Our target was a bacterial anti-sigma factor antagonist: MRNSLKGVRMEVIEKKQDGICILTLSGRLDANSSEEFREKILQIIEDGAKKVILDCENLNYISSAGLRVVLEATKEIKRHEGKIMLCALQDYIKEVFEVAKFDAFLPIGGSVEGALKEF

The starting binder was this nanobody: ELQLVESGGGLVQAGGSLTVSCAASGFTFEGFVDHWSRQAPGKERELVATIFDDGFELYADTVKGRFTISRDNAKNTLYLQMNSLKPEDTAMYYCARYRFDPFVKKYWGQGTQVTVSG

Folding the sequences together gives this model.
């Protein structure tokens, strides 16, 4: 059987702007995609990134496993005196963070442009 | 339907310790996250501690190092051990569980009062 390349996957596109690492997340951050994302985000932090934006405009779903990775990365970057900010959350996903009160652990912004001004 | 019942609250002197419990019944799903939150008189409810189904824990800065969240899956019970209590920890304490699949839904109990004197 072919590996998990088919099916819904999460794509992460990395770029840097003014010392800020912008990760554009597309698709589903779920049990199938969470470990790969975890490895990428933690490596970015280990490599010294201190200002990270997760651009979530095209993030269509997040599970408890995905949420756990985001919060783990938030905890890890804070240990390195850095900051992660989420932005452009779709309404459903924004509700997940707000209902569960996880906005207490990380900043959530409306847009990448706005988030860039807050670093 | 999932029901959550908190217990173990009471009056304790500053510097003391107390454990509150949250018994869960009616559970039939996976992929959940458990919280303790609290609400002091005249204040907004605030998140105190979180534990994921894999044991990953997060704490509010105001309680870090003093409080410990835990879960006993065999008993379907969530705990919050509170040490070095301060008068500002006085609040109604609520447990909650969040199911995320297929959509987020919150379940929570009626709370248990913790009062720290002195």
């Amino acid at each position: 059987m072919r590996n998990s390349l088919k099916g819904v996957r999460m794509e992460v596109i990395e770029k840097k702007q003014d010392g800020i690492c912008i990760l554009t997340l597309s698709g589903r951050l779920d049990a199938n995609s969470s470990e790969e994302f975890r490895e990428k985000i933690l490596q970015i932090i280990e490599d010294g990134a201190k200002k990270v934006i997760l651009d979530c405009e095209n993030l269509n779903y997040i599970s408890s496993a995905g949420l756990r990775v985001v919060l783990e990365a938030t905890k890890e970057i804070k240990r390195h005196e850095g900051k992660i900010m989420l932005c452009a959350l779709q309404d459903y996903i924004k509700e997940v963070f707000e209902v569960a009160k996880f906005d207490a652990f990380l900043p959530i912004g409306g847009s990448v442009e706005g988030a860039l001004k807050e670093f | 339907e999932l029901q959550l019942v908190e217990s173990g609250g009471g009056l304790v002197q500053a510097g003391g310790s107390l454990t509150v419990s949250c018994a869960a019944s009616g559970f039939t799903f996976e992929g959940f996250v458990d919280h303790w939150s609290r609400q002091a008189p005249g204040k907004e409810r605030e998140l105190v501690a979180t534990i994921f189904d894999d044991g990953f824990e997060l704490y509010a800065d105001t309680v870090k190092g003093r409080f410990t969240i835990s879960r006993d899956n065999a008993k379907n019970t969530l705990y919050l051990q509170m040490n070095s209590l301060k008068p500002e920890d006085t609040a109604m304490y609520y447990c909650a569980r969040y199911r995320f699949d297929p959509f987020v839904k919150k379940y929570w109990g009626q709370g248990t009062q913790v009062t720290v004197s002195g």

The site was largely helical, with a hydrophobic patch formed by target Leu67, Leu71, Val96, Val99, Phe102 and Phe105. The nanobody's CDR2 loop covered the helix carrying target Arg68 and Leu71, while CDR3 reached from target Ser64 to Val99. Residues are numbered sequentially along each chain, rather than by an antibody scheme. Every structure here was predicted, and every binding outcome was inferred from those models without measurement.

## Mutant 1: H35S, T50L, F100Q

We begin with H35S, T50L and F100Q, which together lowered predicted affinity. Binder Phe100 had rested against target Ser64, Leu67 and Val96, whereas glutamine hydrogen-bonded to target Tyr61. Binder position 50 also left target Phe102, and the whole nanobody shifted. Lost hydrophobic packing was a plausible cost, though we cannot blame one mutation. The start remained our working design.

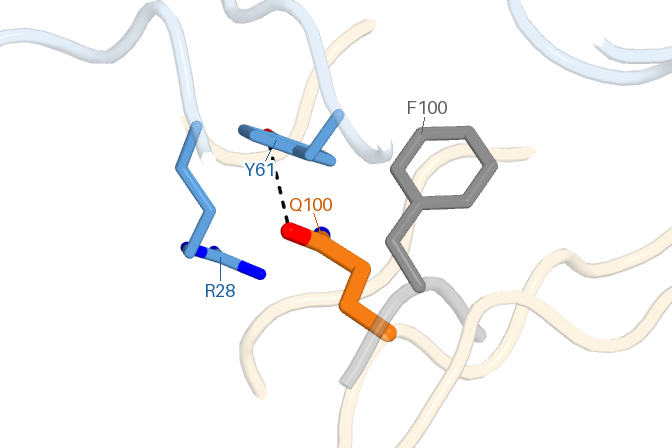
F100Q near target Arg28 and Tyr61, with the old binder laid onto the new pose, the old side chain gray, the new one orange and target residues blue. The close-ups each come from a single predicted structure, whose polar contacts are dashed; the text goes by what most predictions agree on, which may be fewer bonds.

## Mutant 2: E57T, L58M

The pair E57T and L58M ranked higher and became the working design. Binder position 57 only grazed target Lys75, before and after. At binder position 58, methionine kept target Leu71 and Phe105 but let go of Lys75. Its flexible chain may have fitted that patch better, but the contacts offered no clear explanation.

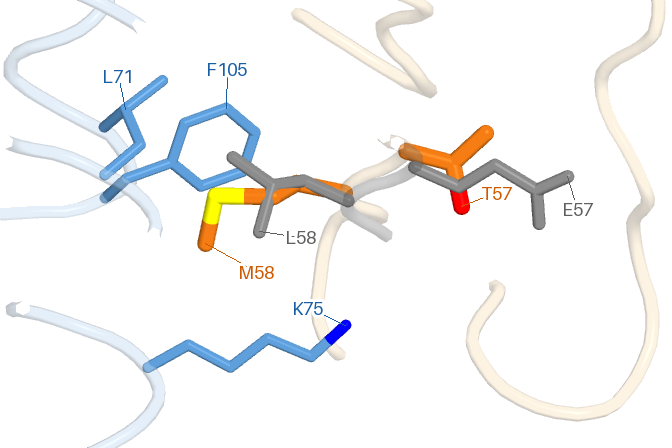
L58M and E57T with target Leu71, Lys75 and Phe105.

## Mutant 3: T57Q

T57Q left predicted affinity about level and was not kept. The binder gained a hydrogen bond to target Lys75, but through its backbone, suggesting that the side chain mattered little in this swap.

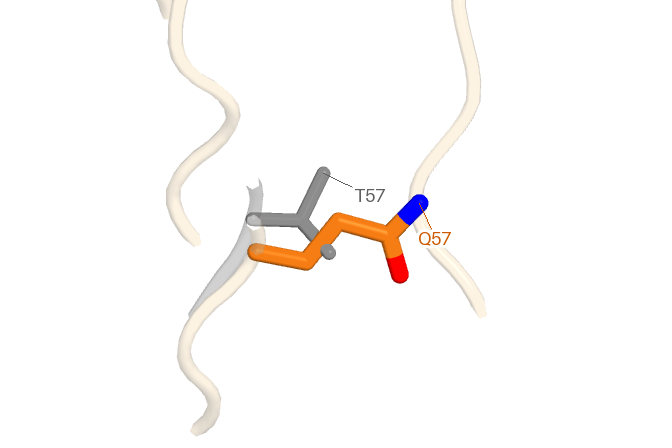
T57Q, with no target residue near enough to draw.

## Mutant 4: F100V

With F100V, the nanobody was predicted to bind better, and this mutation was carried forward. Valine stayed against target Ser63, Ser64 and Val96, giving up Leu67 and a backbone hydrogen bond to Tyr61. Other contacts rearranged, with binder Val104 reaching target Glu95. Perhaps a compact hydrophobic residue let CDR3 settle more comfortably than a ring did.

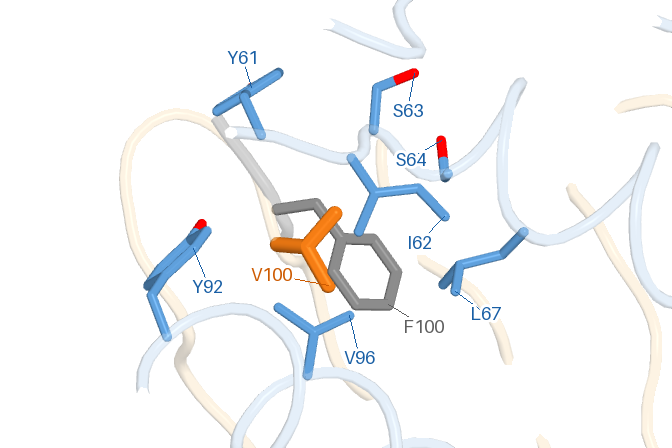
F100V among target Tyr61, Ser63, Ser64, Leu67 and Val96.

## Mutant 5: D101E, K106V

Combining D101E with K106V made little difference to the ranking, so the working design stood. The longer acid traded a hydrogen bond with target Tyr61 for bonds to target Ser64. Binder Val106 still touched target Val99, but lacked lysine's bond to its backbone and the positive charge near target Lys101. Gains and losses may have cancelled.

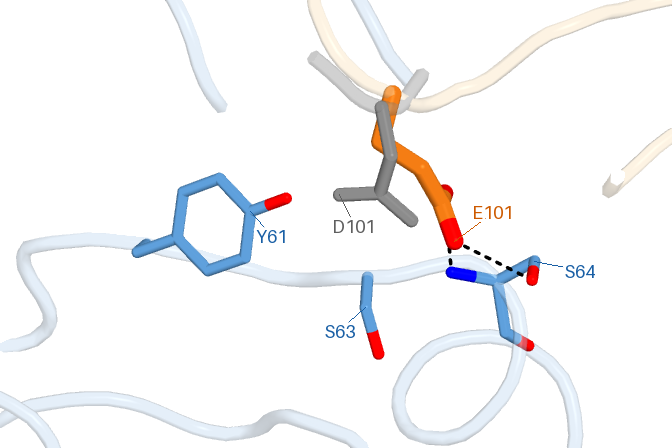
D101E beside target Tyr61, Ser63 and Ser64.

## Mutant 6: K105S

K105S ranked about the same and was set aside. Neither lysine nor serine made lasting contact with the target, consistent with a binder position outside the interface.

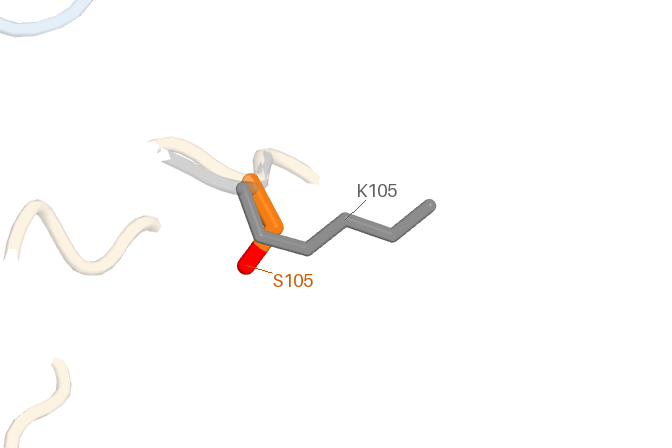
K105S, with no target residue within drawing range.

## Mutant 7: Y98V, D101E

When Y98V accompanied D101E, predicted affinity rose, and both entered the working design. Binder Glu101 again bonded to target Ser64, while binder Val98 kept target Val99 and released Ala100. Binder Thr50 and Phe52 now reached target Phe102. Removing the bulky tyrosine may have helped the surfaces meet, although neither mutation was tested alone.

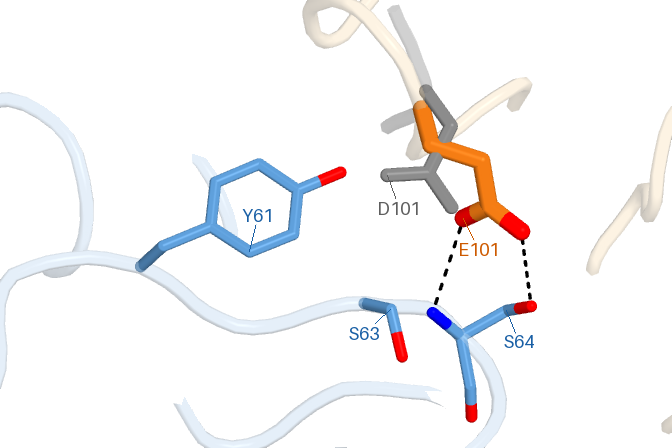
D101E with target Tyr61, Ser63 and Ser64.

## Mutant 8: Y59F, V100L

The mutant carrying Y59F and V100L was predicted to bind worse and was dropped. Either ring at binder position 59 only brushed target Phe105. Binder Leu100 lost target Ser63 while gaining a backbone hydrogen bond to target Tyr92, and binder Val98 came away from target Val99. The longer leucine may have displaced its loop neighbours.

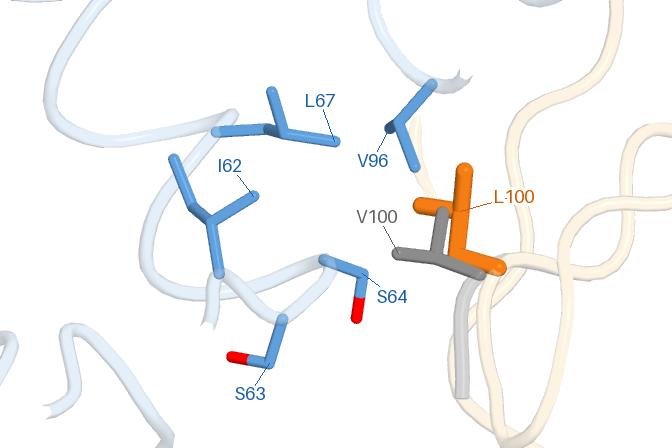
V100L near target Ser63, Ser64, Leu67 and Val96.

## Mutant 9: G31S, F52L, K105S

Together, G31S, F52L and K105S raised predicted affinity, giving a new working design. Binder Ser31 hydrogen-bonded to the backbone and side chain of target Ser64, where glycine had no stable contact. Binder Asp53 also bonded to that serine, while binder Glu101 moved to target Tyr61. Binder Leu52 retained target Leu67, Arg68 and Leu71 but lost Phe102, and binder Ser105 stayed off the interface. The polar network is an attractive explanation, though its effect was not isolated.

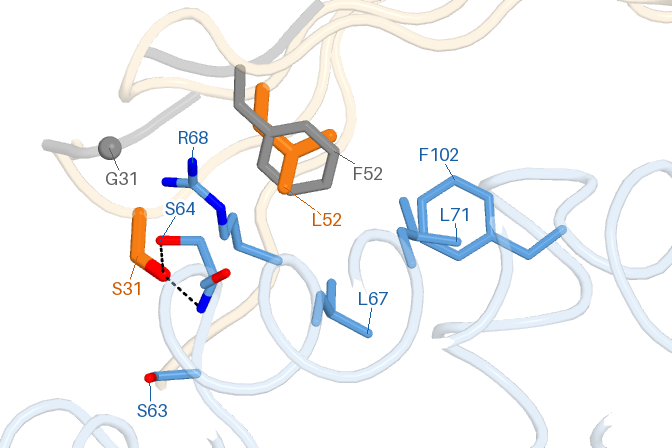
F52L and G31S with target Ser64, Leu67, Arg68, Leu71 and Phe102.

## Mutant 10: F32D, V98E, V100P

F32D, V98E and V100P sent the ranking far lower, and none was kept. No reliable binding arrangement emerged, so we have only chemistry to go on. An acid facing target Val99 could be costly to bury, and proline could have distorted the binder backbone that had bonded to target Tyr92.

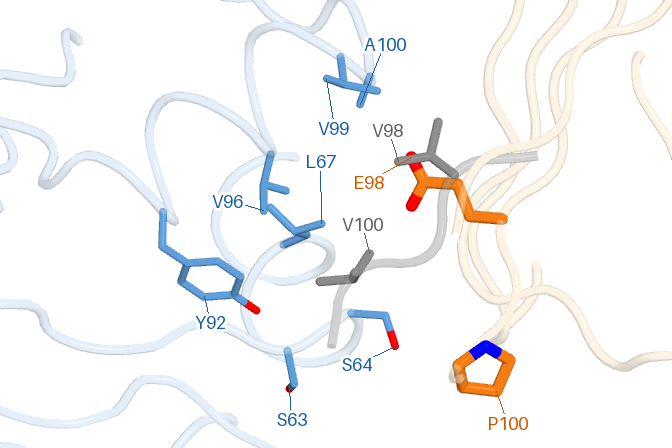
V100P and V98E laid onto the earlier design's pose, near target Leu67, Tyr92, Val96 and Val99.

## Mutant 11: E101R

With E101R alone, predicted affinity fell sharply, so glutamate stayed. It had hydrogen-bonded to target Tyr61 and lain against Ser63, whereas arginine merely skimmed target Tyr61 and Tyr92. Notice that binder Ser31 also lost its bonds to target Ser64. A longer, oppositely charged side chain apparently unsettled this whole polar edge.

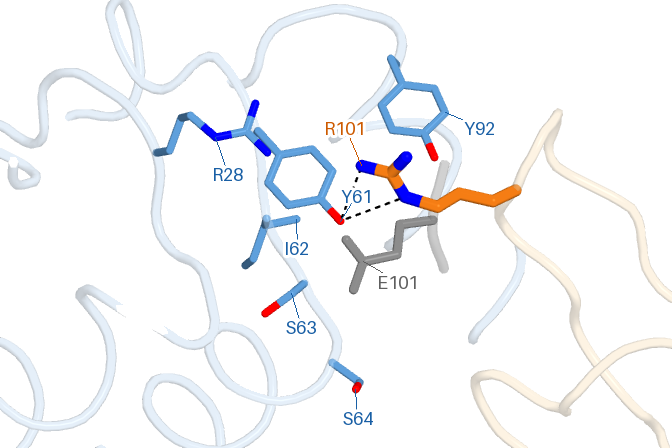
E101R near target Arg28, Tyr61, Ser63, Ser64 and Tyr92.

## Mutant 12: D53S

The D53S mutant was predicted to bind much worse and was discarded. Binder Asp53 had hydrogen-bonded to target Ser64, but its replacement found no steady partner, and binder Ser31 lost its hold there too. Aspartate, a strong hydrogen-bond acceptor, may have helped organize the surrounding network.

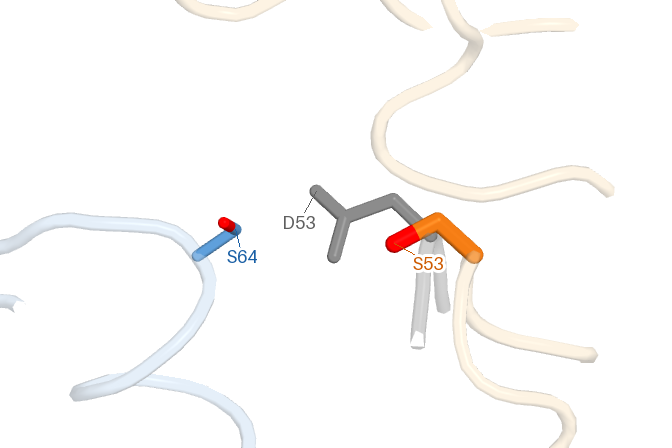
D53S beside target Ser64.

## Mutant 13: V98I

After V98I, predicted affinity was essentially unchanged, and the working design kept valine. Isoleucine touched target Ala100 as well as Val99, and binder His35 gained a hydrogen bond to the target's Ala100 backbone. There seemed to be room for slightly more hydrocarbon, with no evident reward.

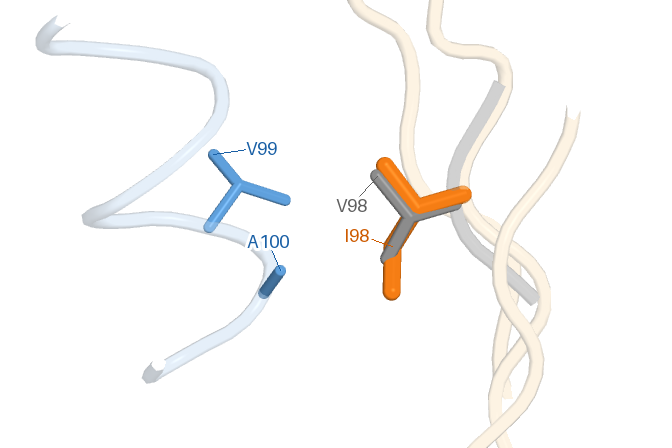
V98I with target Val99 and Ala100.

## Mutant 14: D54Y, V104R

Next came D54Y with V104R, which ranked far lower and went no further. Tyrosine still lay against target Arg68 but could not replace aspartate's salt bridge. Binder Arg104 formed a new salt bridge with target Glu95 while losing Val99. That new charge pair apparently failed to compensate, though either mutation could have done the damage.

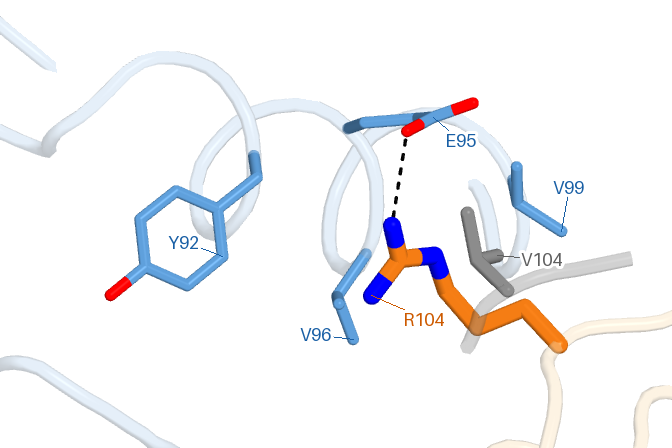
V104R among target Tyr92, Glu95, Val96 and Val99.

## Mutant 15: V33M, P102I

V33M and P102I brought a steep fall in predicted affinity and were left behind. Binder Met33 reached target Ala100 in addition to Phe102, and binder position 102 remained marginal. However, binder Val100 and Glu101 lost their hydrogen bonds to target Tyr92 and Tyr61, respectively. Proline may have been holding CDR3 in shape, or methionine may have crowded the interface.

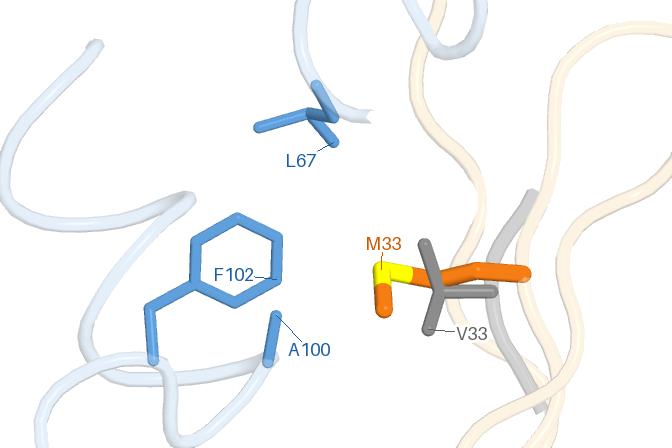
V33M near target Leu67, Ala100 and Phe102.

## Mutant 16: F56Y, M58Y

With F56Y and M58Y, the nanobody was predicted to bind far worse, leaving the working design unchanged. Both tyrosines retained the old partners and added target Lys75, and binder Tyr58 also reached target Thr74. Those contacts did not explain the loss. Extra bulk or partly buried hydroxyls are possible causes.

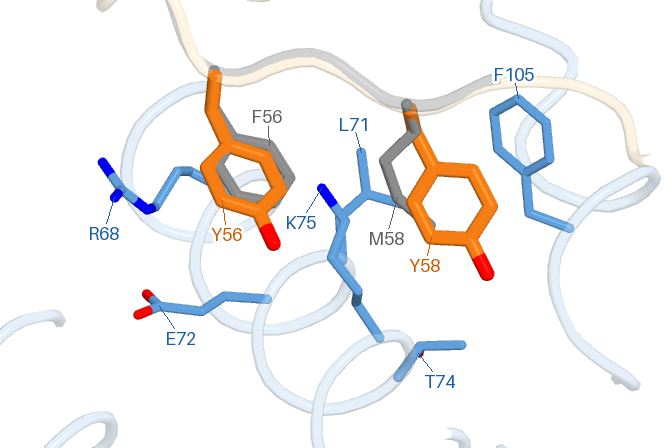
F56Y and M58Y with target Arg68, Leu71, Glu72, Thr74, Lys75 and Phe105.

## Mutant 17: F56S, V100L

Pairing F56S with V100L lowered the ranking greatly, and neither was adopted. This mutant could not be placed on the target with confidence. Serine removed the ring that had covered target Arg68, Leu71 and Glu72, a plausible cost, but V100L had also appeared in an earlier lower-ranked mutant.

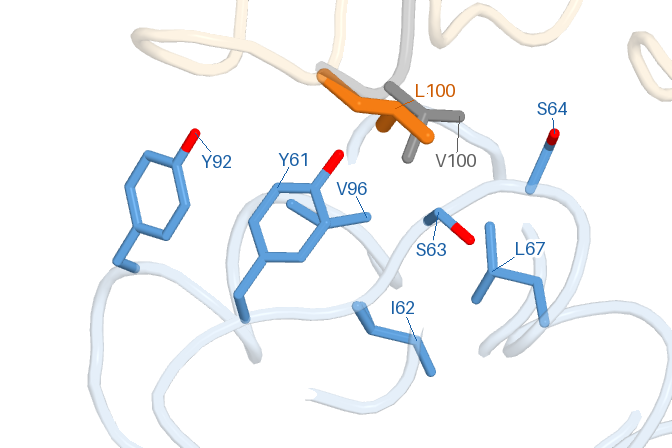
V100L with target Ser63, Ser64, Leu67, Tyr92 and Val96.

## Mutant 18: F56S, M58A, F103W

For F56S, M58A and F103W, predicted affinity again fell a long way, and the working design stood. Binder Ser56 hardly reached target Arg68, and binder Leu52 lost target Leu71. Binder Ala58 still touched target Leu71 and Phe105, while binder position 103 remained at the fringe near target Tyr92. Thinner CDR2 packing seemed the likeliest cause.

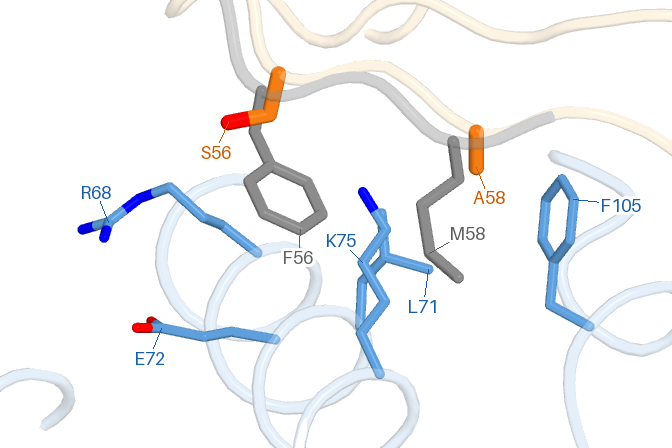
M58A and F56S near target Arg68, Leu71, Glu72, Lys75 and Phe105.

## Mutant 19: F32Y, D53S, F103T

The combination of F32Y, D53S and F103T ranked lower and was not retained. Binder positions 32 and 103 stayed in only glancing contact. This time binder Ser53 preserved the hydrogen bond to target Ser64, which may be why the drop was milder than for D53S alone. The contacts left the remaining loss unexplained.

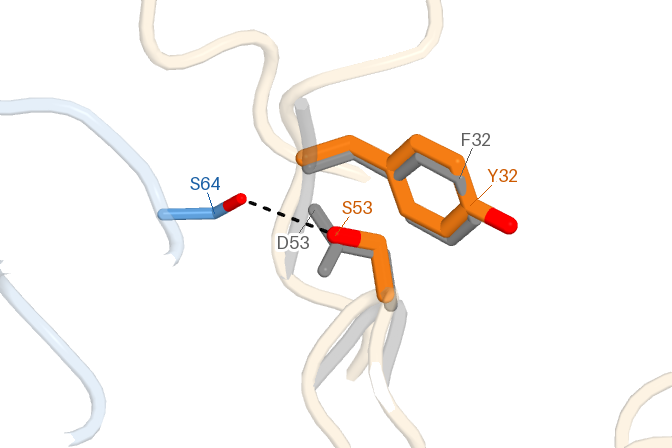
D53S and F32Y beside target Ser64.

## The resulting design

The best design overall was mutant 9, which ranked far higher than the start and carried G31S, F52L, E57T, L58M, Y98V, F100V, D101E and K105S.

Its sequence was: ELQLVESGGGLVQAGGSLTVSCAASGFTFESFVDHWSRQAPGKERELVATILDDGFTMYADTVKGRFTISRDNAKNTLYLQMNSLKPEDTAMYYCARVRVEPFVSKYWGQGTQVTVSG

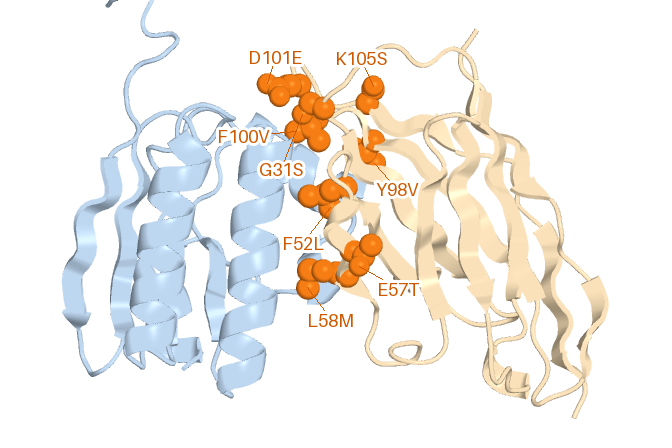
The final complex, with the target pale blue, the binder pale orange and side chains that differ from the start as orange spheres.

So what did this target want? The predictions favored hydrophobic cover around target Leu71, supplied by binder Leu52, Phe56 and Met58, with framework Leu47 against target Phe105. Alongside, binder Asp54 paired with target Arg68. In CDR3 they favored compact hydrophobic side chains facing target Val96 and Val99: valine or isoleucine at binder position 98, and valine at 100 and 104.

At the polar edge, they favored hydrogen-bonding partners, with binder Ser31 and Asp53 meeting target Ser64, and binder Glu101 meeting target Tyr61. Binder positions 57 and 105 tolerated the single swaps tried.

The clearest things to avoid in the binder were arginine at 101 and serine at 53, each tested alone. Combined mutations also cautioned against stripping the ring from 56, placing tyrosines at 56 and 58, removing the acid at 54, charging 98 or 104, and adding or removing proline in CDR3. Throughout, the predictions seemed to favor suitable size and chemistry over simply touching more of the target.